# Substitutions in a minibinder against a bacterial NUDIX domain protein

The target is a NUDIX domain-containing protein from bacteria. Its binding site spans several strands and the neighboring helices and loops. The binder, 69 residues long, has two helices and a strand that pairs with the target's strands.

Target sequence: MILEKQSVVLVHRPKYDDWSFPKGKLDGSESFRDAALREVEEETGLTCRLGRWLSDVQYVDAGGRQKVVRYWLMEVVGGDVAAHEPNAEIDAVEWVPIEGAAERLTHDLDRKLLAMVK

Starting binder sequence: QTRLERYVDKIRNLIDQAEAIIRRGPDSPEAQQDLRDILNEIASAIEEARRGIPPSDLELKAIVRRPRQ

The predicted pose of the binder on its target:
């Protein structure tokens, strides 16, 4: 099996001054699959095909609520990050070679999950 | 959304992933391992539901990739 070199998309949030993977929350009437694809397009301008569910990771926030982050792998099928208009939530969207993405990511959890992507 | 509904959604999502592997051709060693991992996750979700573990709020993150040019 030949492993291909790849890039991943990262987004920057000005409120936290952080770089992370695109994220979203489930809207009540949508499936998890549809919500994930919609949120990626909204945040990045990219149309994607859903790939593998990678992992769910649990943590407890400062308010004591249990949180789960579900990580999905996706492949881009259309769109262009240059078309994303900067806004108060996301002010930058950038393709980063996967080999250097860990240094760009702000959060340890994201780096852990990146390591699972070959 | 109730606790049991969250577990059913999790299981439904896992079944969707398994169906995608089957459509692509399930015979490779990699596909077979992915299917076994999914079945193990389904079993865990069922056990958590049976034991009354509270579901958590769910955030979705996407590792979006493309081949480098």
């Amino acid at each position: 099996m030949i492993l291909e070199k790849q890039s991943v998309v990262l987004v920057h949030r000005p409120k936290y001054d952080d770089w992370s993977f695109p994220k979203g929350k489930l809207d009540g009437s949508e499936s998890f699959r549809d919500a994930a694809l919609r949120e990626v397009e909204e945040e990045t301008g990219l149309t994607c095909r859903l790939g593998r569910w990678l992992s769910d990771v649990q943590y407890v926030d400062a308010g004591g609520r249990q949180k789960v982050v579900r990580y999905w792998l996706m492949e881009v099928v259309g769109g262009d990050v240059a078309a994303h208009e900067p806004n108060a939530e996301i002010d930058a969207v950038e393709w980063v070679p996967i080999e250097g993405a860990a240094e760009r990511l702000t959060h340890d959890l994201d780096r852990k999950l990146l390591a699972m992507v070959k | 959304q109730t606790r049991l509904e969250r577990y059913v959604d999790k299981i439904r999502n896992l079944i969707d992933q398994a169906e995608a592997i089957i459509r692509r051709g399930p015979d490779s060693p990699e596909a077979q391992q992915d299917l076994r991992d999914i079945l193990n996750e389904i079993a865990s979700a069922i056990e958590e539901a049976r034991r009354g573990i509270p579901p958590s709020d769910l955030e979705l993150k996407a590792i979006v990739r493309r081949p480098r040019q």

All structures and binding outcomes here are computed rather than measured, so experiments could disagree.

## N13→S/K61→R

N13→S/K61→R weakens predicted binding relative to the starting design. Binder N13, in the first helix, starts with no stable contact, while strand residue K61 lies against target K23, V69 and Y71 and forms a salt bridge with D110. Arginine keeps the charge with a bulkier tip, but the variant has no reliable pose, so contacts cannot explain the loss. The start remains the running best.

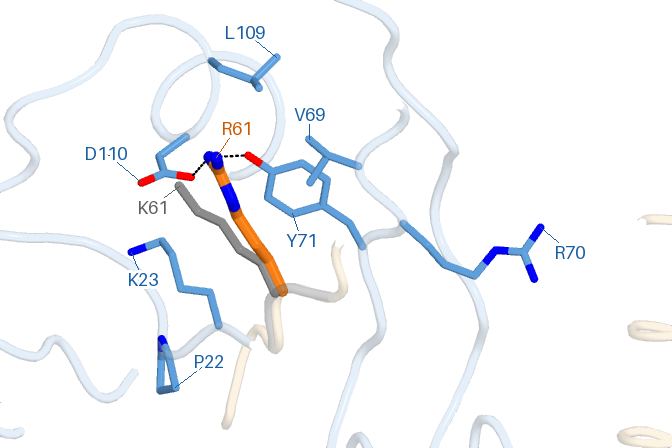
K61→R near target K23, V69, Y71 and D110, with the old side chain gray, the new one orange and target residues blue. Each close-up shows one of several predicted models, with close polar atoms joined by dashes; the discussion ignores those that don't recur across predictions.

## D9→E/E48→Y

It would seem that D9→E/E48→Y leaves predicted affinity higher. Neither original residue holds a steady contact. Now E9 in the first helix reaches target S29, and Y48 in the second hydrogen-bonds to target D56 and rests on V68. Binder K10 also gains a hydrogen bond to the backbone of target E30. Tyrosine plausibly suits a patch that is part acidic and part nonpolar, though either substitution could contribute. Both enter the running best.

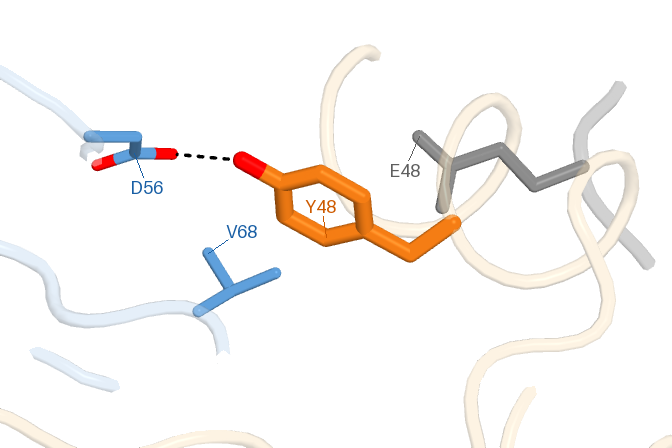
E48→Y with target D56 and V68, the old binder overlaid on the new pose.

## N13→S/K61→E

Per the model, N13→S/K61→E probably does not alter affinity. Serine loses the hydrogen bond that binder N13 now makes to the backbone of target S29. E61 sits near the like charge of target D110 but forms a salt bridge with K23. Having both charges nearby may let this position tolerate reversal. Neither substitution is kept.

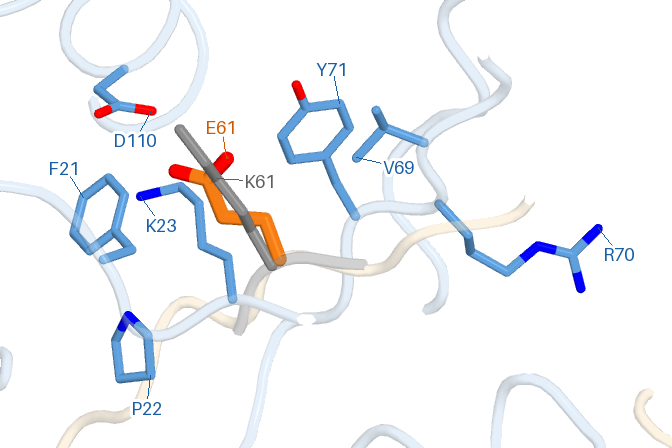
K61→E among target F21, K23, Y71 and D110.

## N40→D

N40→D probably leaves modelled recognition of the target intact. Both side chains lie against target W53 from the second helix. They are similar in shape, and the added charge finds no partner, which may explain the tie. The running best keeps N40.

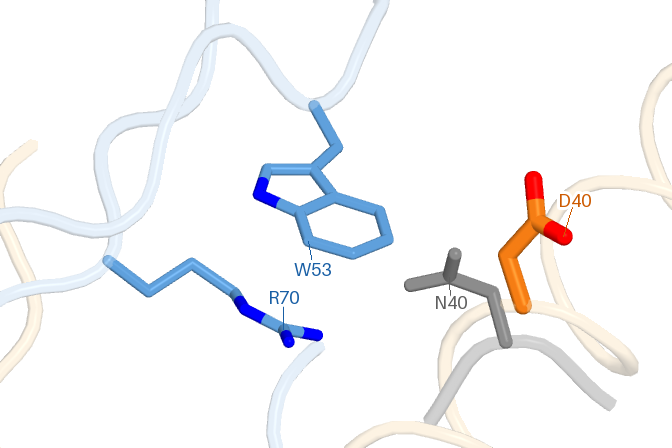
N40→D beside target W53 and R70.

## Y48→R

I'd call Y48→R a heavy loser for predicted binding. Arginine gives up the tyrosine's contacts with target D56 and V68 for a hydrogen bond to Q66. Binder E41 also loses its hold on target F32, and binder K10 its bond to target E30. These wider losses suggest that the tyrosine helps seat both helices. Y48 stays.

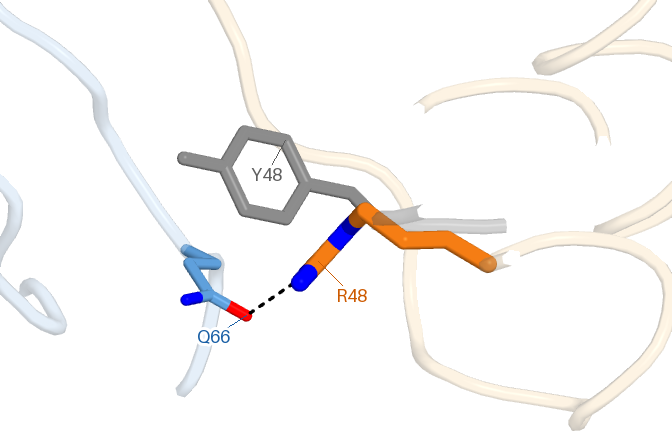
Y48→R with target Q66, the old binder overlaid on the new pose.

## N13→D/K61→G

N13→D/K61→G leaves predicted binding about unchanged. Binder D13 only grazes target S29. Glycine removes all of the lysine's side-chain contacts, including the salt bridge to target D110, yet retains the backbone hydrogen bonds to target R70 and W72. Strand pairing may matter more here than the side chain, although new helix contacts with target L26 and F32 could compensate. The pair is set aside.

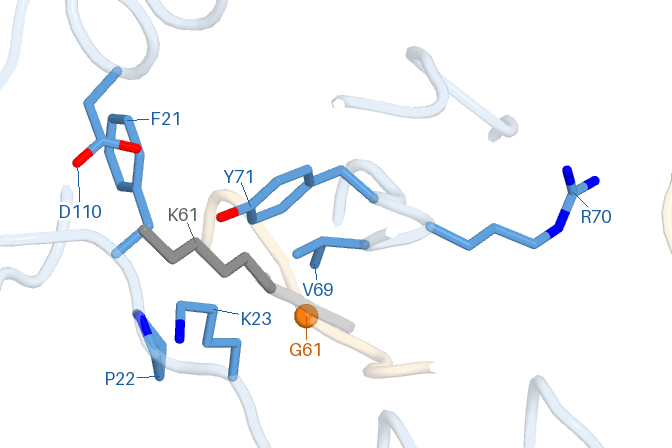
K61→G among target K23, V69, R70, Y71 and D110.

## R51→Y/L58→F

It would seem that R51→Y/L58→F leaves computed affinity lower. Binder R51, in the second helix, hydrogen-bonds to target Q58, whereas tyrosine finds no lasting partner. On the strand, F58 adds target L26 and R70 to the leucine's contacts with F32 and V68, while binder L60 stops packing against target G24. The lost bond or crowding by the ring could be responsible. Neither substitution is carried forward.

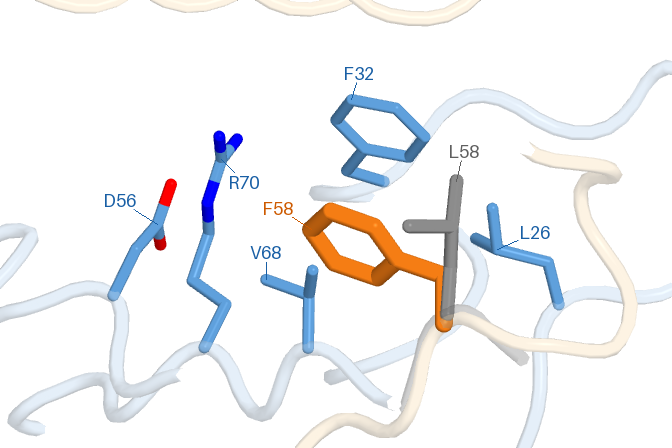
L58→F among target L26, F32, V68 and R70.

## Q17→V

Per the model, Q17→V probably makes no difference to affinity. Binder Q17 only brushes target S31, R33 and D34 from the first helix, and valine makes no stable contact. There appears to be little to lose in this pose. Q17 is retained.

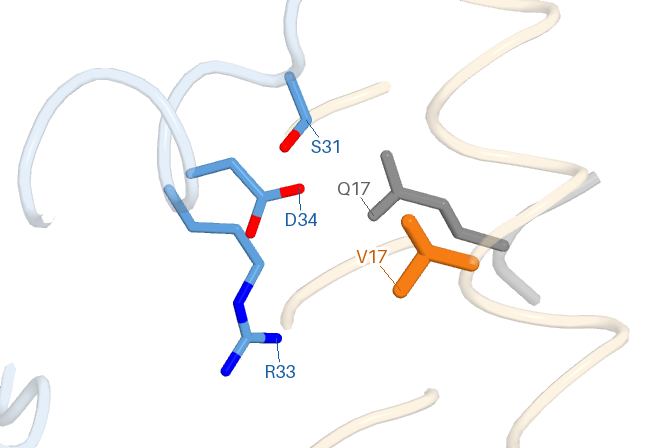
Q17→V near target S31, R33 and D34.

## D57→P

Per the model, D57→P probably impairs recognition severely. Binder D57, in the loop entering the strand, forms salt bridges with target R65 and K67 and a backbone hydrogen bond with V68. Proline lacks an amide hydrogen and restricts the backbone, so it may disrupt the start of strand pairing. That remains an inference, since the variant cannot be placed with confidence. D57 stays.

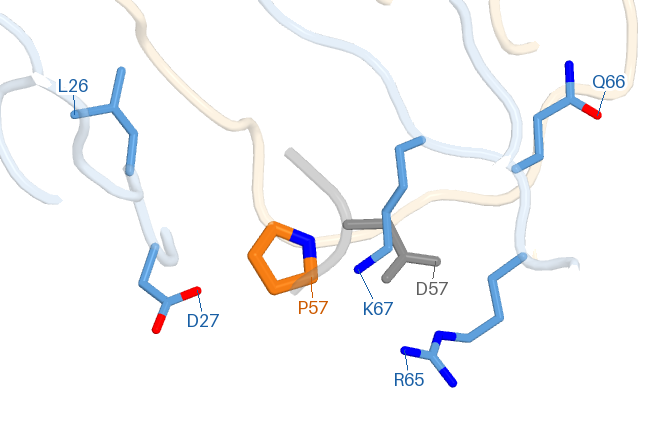
D57→P near target R65, Q66 and K67.

## D57→F/V64→M

I'd call D57→F/V64→M neutral for predicted binding. F57 replaces the salt bridges to target R65 and K67 with packing and preserves the backbone bond to V68. Binder V64 occupies a nonpolar pocket of target V9, V40, C48 and M74, and methionine reaches further, to P22, L46 and V76. Meanwhile binder R65 loses its contacts with target E75 and its hydrogen bond to Q6. Gains and losses may cancel, and the running best stands.

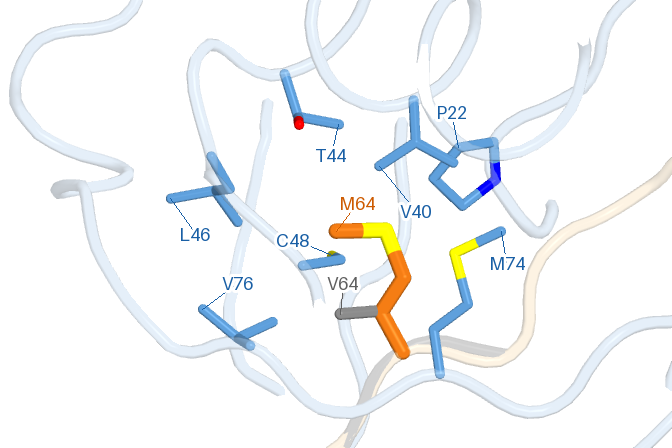
V64→M among target P22, V40, L46, C48, M74 and V76.

## R68→P

R68→P leaves modelled binding essentially unchanged. The arginine's backbone bond to target K5 and salt bridge with E99 disappear, and proline touches only target Q6. This end of the binder, beyond the paired strand, seems to contribute little. The substitution is not kept.

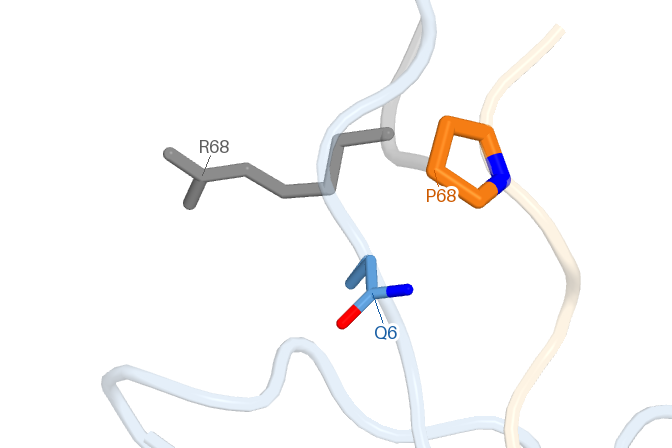
R68→P with target Q6, the old binder overlaid on the new pose.

## S44→R/Y48→H

It would seem that S44→R/Y48→H leaves predicted affinity far lower. Binder S44 hydrogen-bonds to target R70, and binder Y48 engages target D56 and V68, but neither replacement holds a contact. Binder K10, E41 and R51 lose hydrogen bonds too. Arginine may be repelled by target R70, and histidine may be too short to stand in for tyrosine, but their effects cannot be separated. Both are dropped.

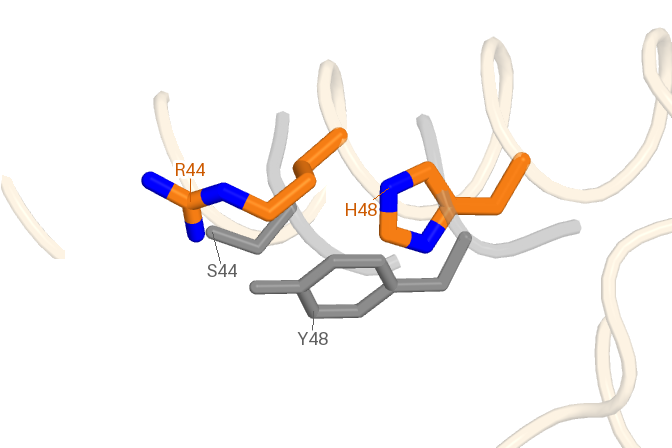
S44→R and Y48→H, the old binder overlaid on the new pose, with no target residue near enough to draw.

## L60→A

Per the model, L60→A probably boosts affinity. Alanine keeps this strand position's backbone bond to target G24 and its contacts with A35 and A36, giving up only the packing against G24. Its neighbors gain: binder E59 settles against target G24 and K25, and binder K61 against target F21. A smaller side chain may let the strand sit more snugly. A60 joins the running best.

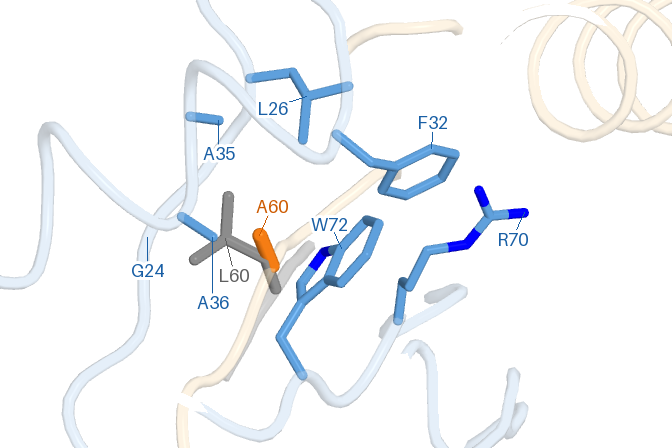
L60→A among target G24, F32, A35, A36 and W72.

## A45→L

A45→L probably enhances modelled recognition by a large margin. Alanine has no steady contact from the second helix, while leucine reaches target F32. Covering that aromatic ring with a nonpolar side chain is the likely benefit. Binder K10 also gains contact with target L26, and binder N13 a hydrogen bond to target D34. L45 is carried forward.

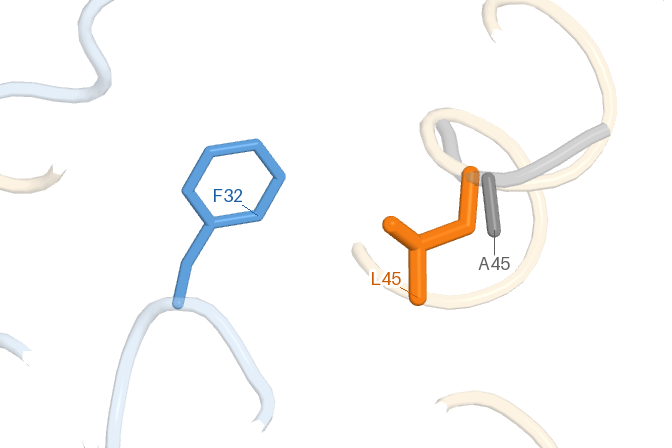
A45→L beside target F32.

## E59→S/R66→P

I'd call E59→S/R66→P neutral for computed binding. Serine loses the glutamate's salt bridges to target K23 and K67 and its hydrogen bond to Y59, but keeps the backbone pairing with V68 and R70. Just past the strand, P66 loses a backbone bond to target S7, stays against W95 and adds E4. The charges seem dispensable while the strand remains paired. Neither substitution is adopted.

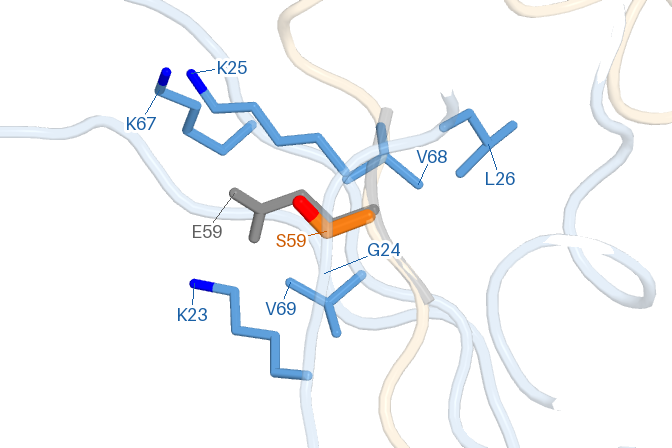
E59→S among target K23, G24, K25, K67 and V69.

## N13→D/K61→Y

N13→D/K61→Y weakens predicted binding. In the running best, N13 hydrogen-bonds to target D34 and the backbone of S29, whereas aspartate loses both bonds and puts a like charge beside D34. Y61 keeps the strand pairing but loses the salt bridge to target D110, and binder E59 loses its own to target K23. N13→D was tolerated alongside glycine before the D34 bond appeared, so either new repulsion or the tyrosine's bulk could matter. The running best is unchanged.

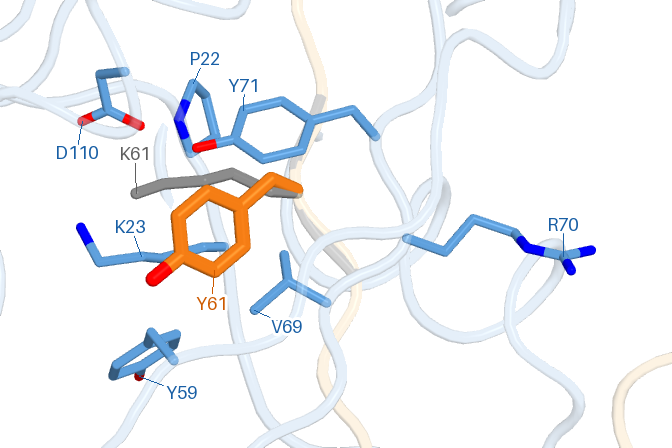
K61→Y among target K23, V69, Y71 and D110.

## E59→Q/R65→G

It would seem that E59→Q/R65→G leaves predicted affinity where it was. Glutamine forfeits the salt bridges to target K23 and K67, and glycine the side-chain contacts with target Q6, L73, E75 and V117. Both retain their backbone bonds, Q59 to target V68 and R70 and G65 to target M74 and V76, again suggesting that the main chain does most of the work here. The pair is not retained.

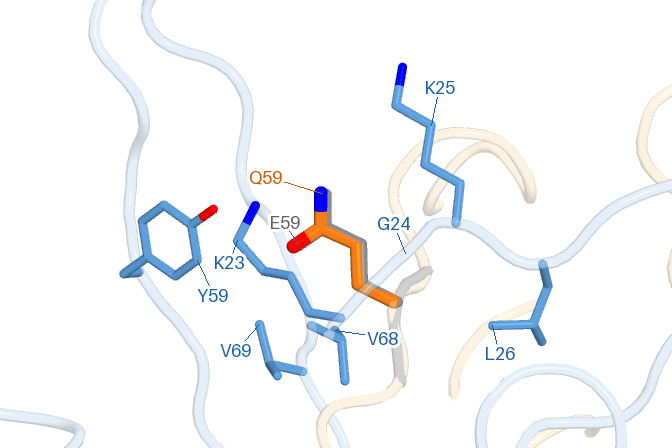
E59→Q among target K23, G24, K25, Y59 and V69.

## S56→R/D57→A

Per the model, S56→R/D57→A probably does not alter affinity. Binder loop position 56 only skims target K25 and K67 with either side chain. A57 loses the salt bridge to target R65 and the packing against K67 but keeps the backbone bond to V68. As with phenylalanine, this suggests that proline's cost at 57 comes from the backbone and not the missing charge. Neither substitution is kept.

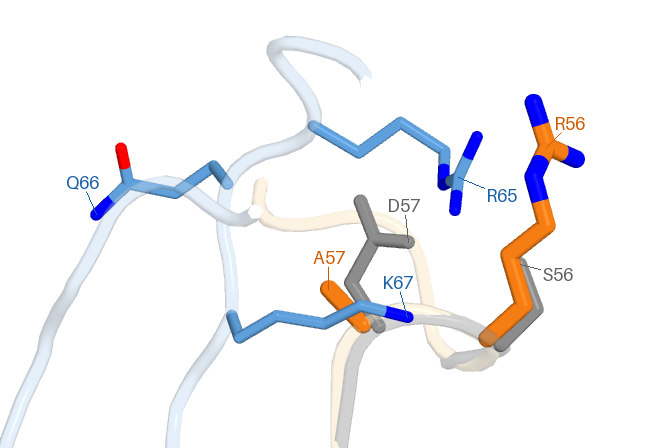
S56→R and D57→A near target R65, Q66 and K67.

## D9→E/A45→L/E48→Y/L60→A

The best design overall carries D9→E/A45→L/E48→Y/L60→A. It is predicted to bind far better than the start, and its interface is modelled with confidence.

Final binder sequence: QTRLERYVEKIRNLIDQAEAIIRRGPDSPEAQQDLRDILNEIASLIEYARRGIPPSDLEAKAIVRRPRQ

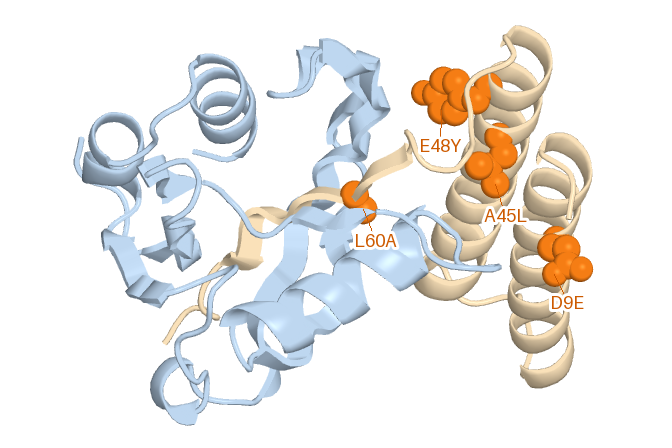
The whole final complex, with the target pale blue, the binder pale orange and side chains that differ from the start as orange spheres.

## What the predictions favor

The predictions favor continuous backbone pairing from binder position 57 through 65. Nonpolar side chains line this strand: L58 meets target L26 and F32, I63 meets target F21, Y71, L73, L113 and V117, and V64 occupies the pocket around target V40. Position 60, facing target A35 and A36, does better with alanine than leucine. The charged side chains at binder 57, 59, 61 and 65 appear more replaceable, though that evidence comes from paired substitutions.

On the binder's second helix, the predictions favor a nonpolar side chain such as leucine at 45 to cover target F32, and tyrosine at 48 to span target D56 and V68. Hydrogen bonds from binder S44 to target R70 and from binder N13 to target D34 may add support.

The clearest things to avoid are proline at binder 57 and arginine at 48. S44→R/Y48→H also carries a large predicted cost. R51→Y/L58→F, N13→S/K61→R and N13→D/K61→Y are disfavored as pairs, which hints, without proving it, that extra bulk at binder 58 and 61 fits this target poorly.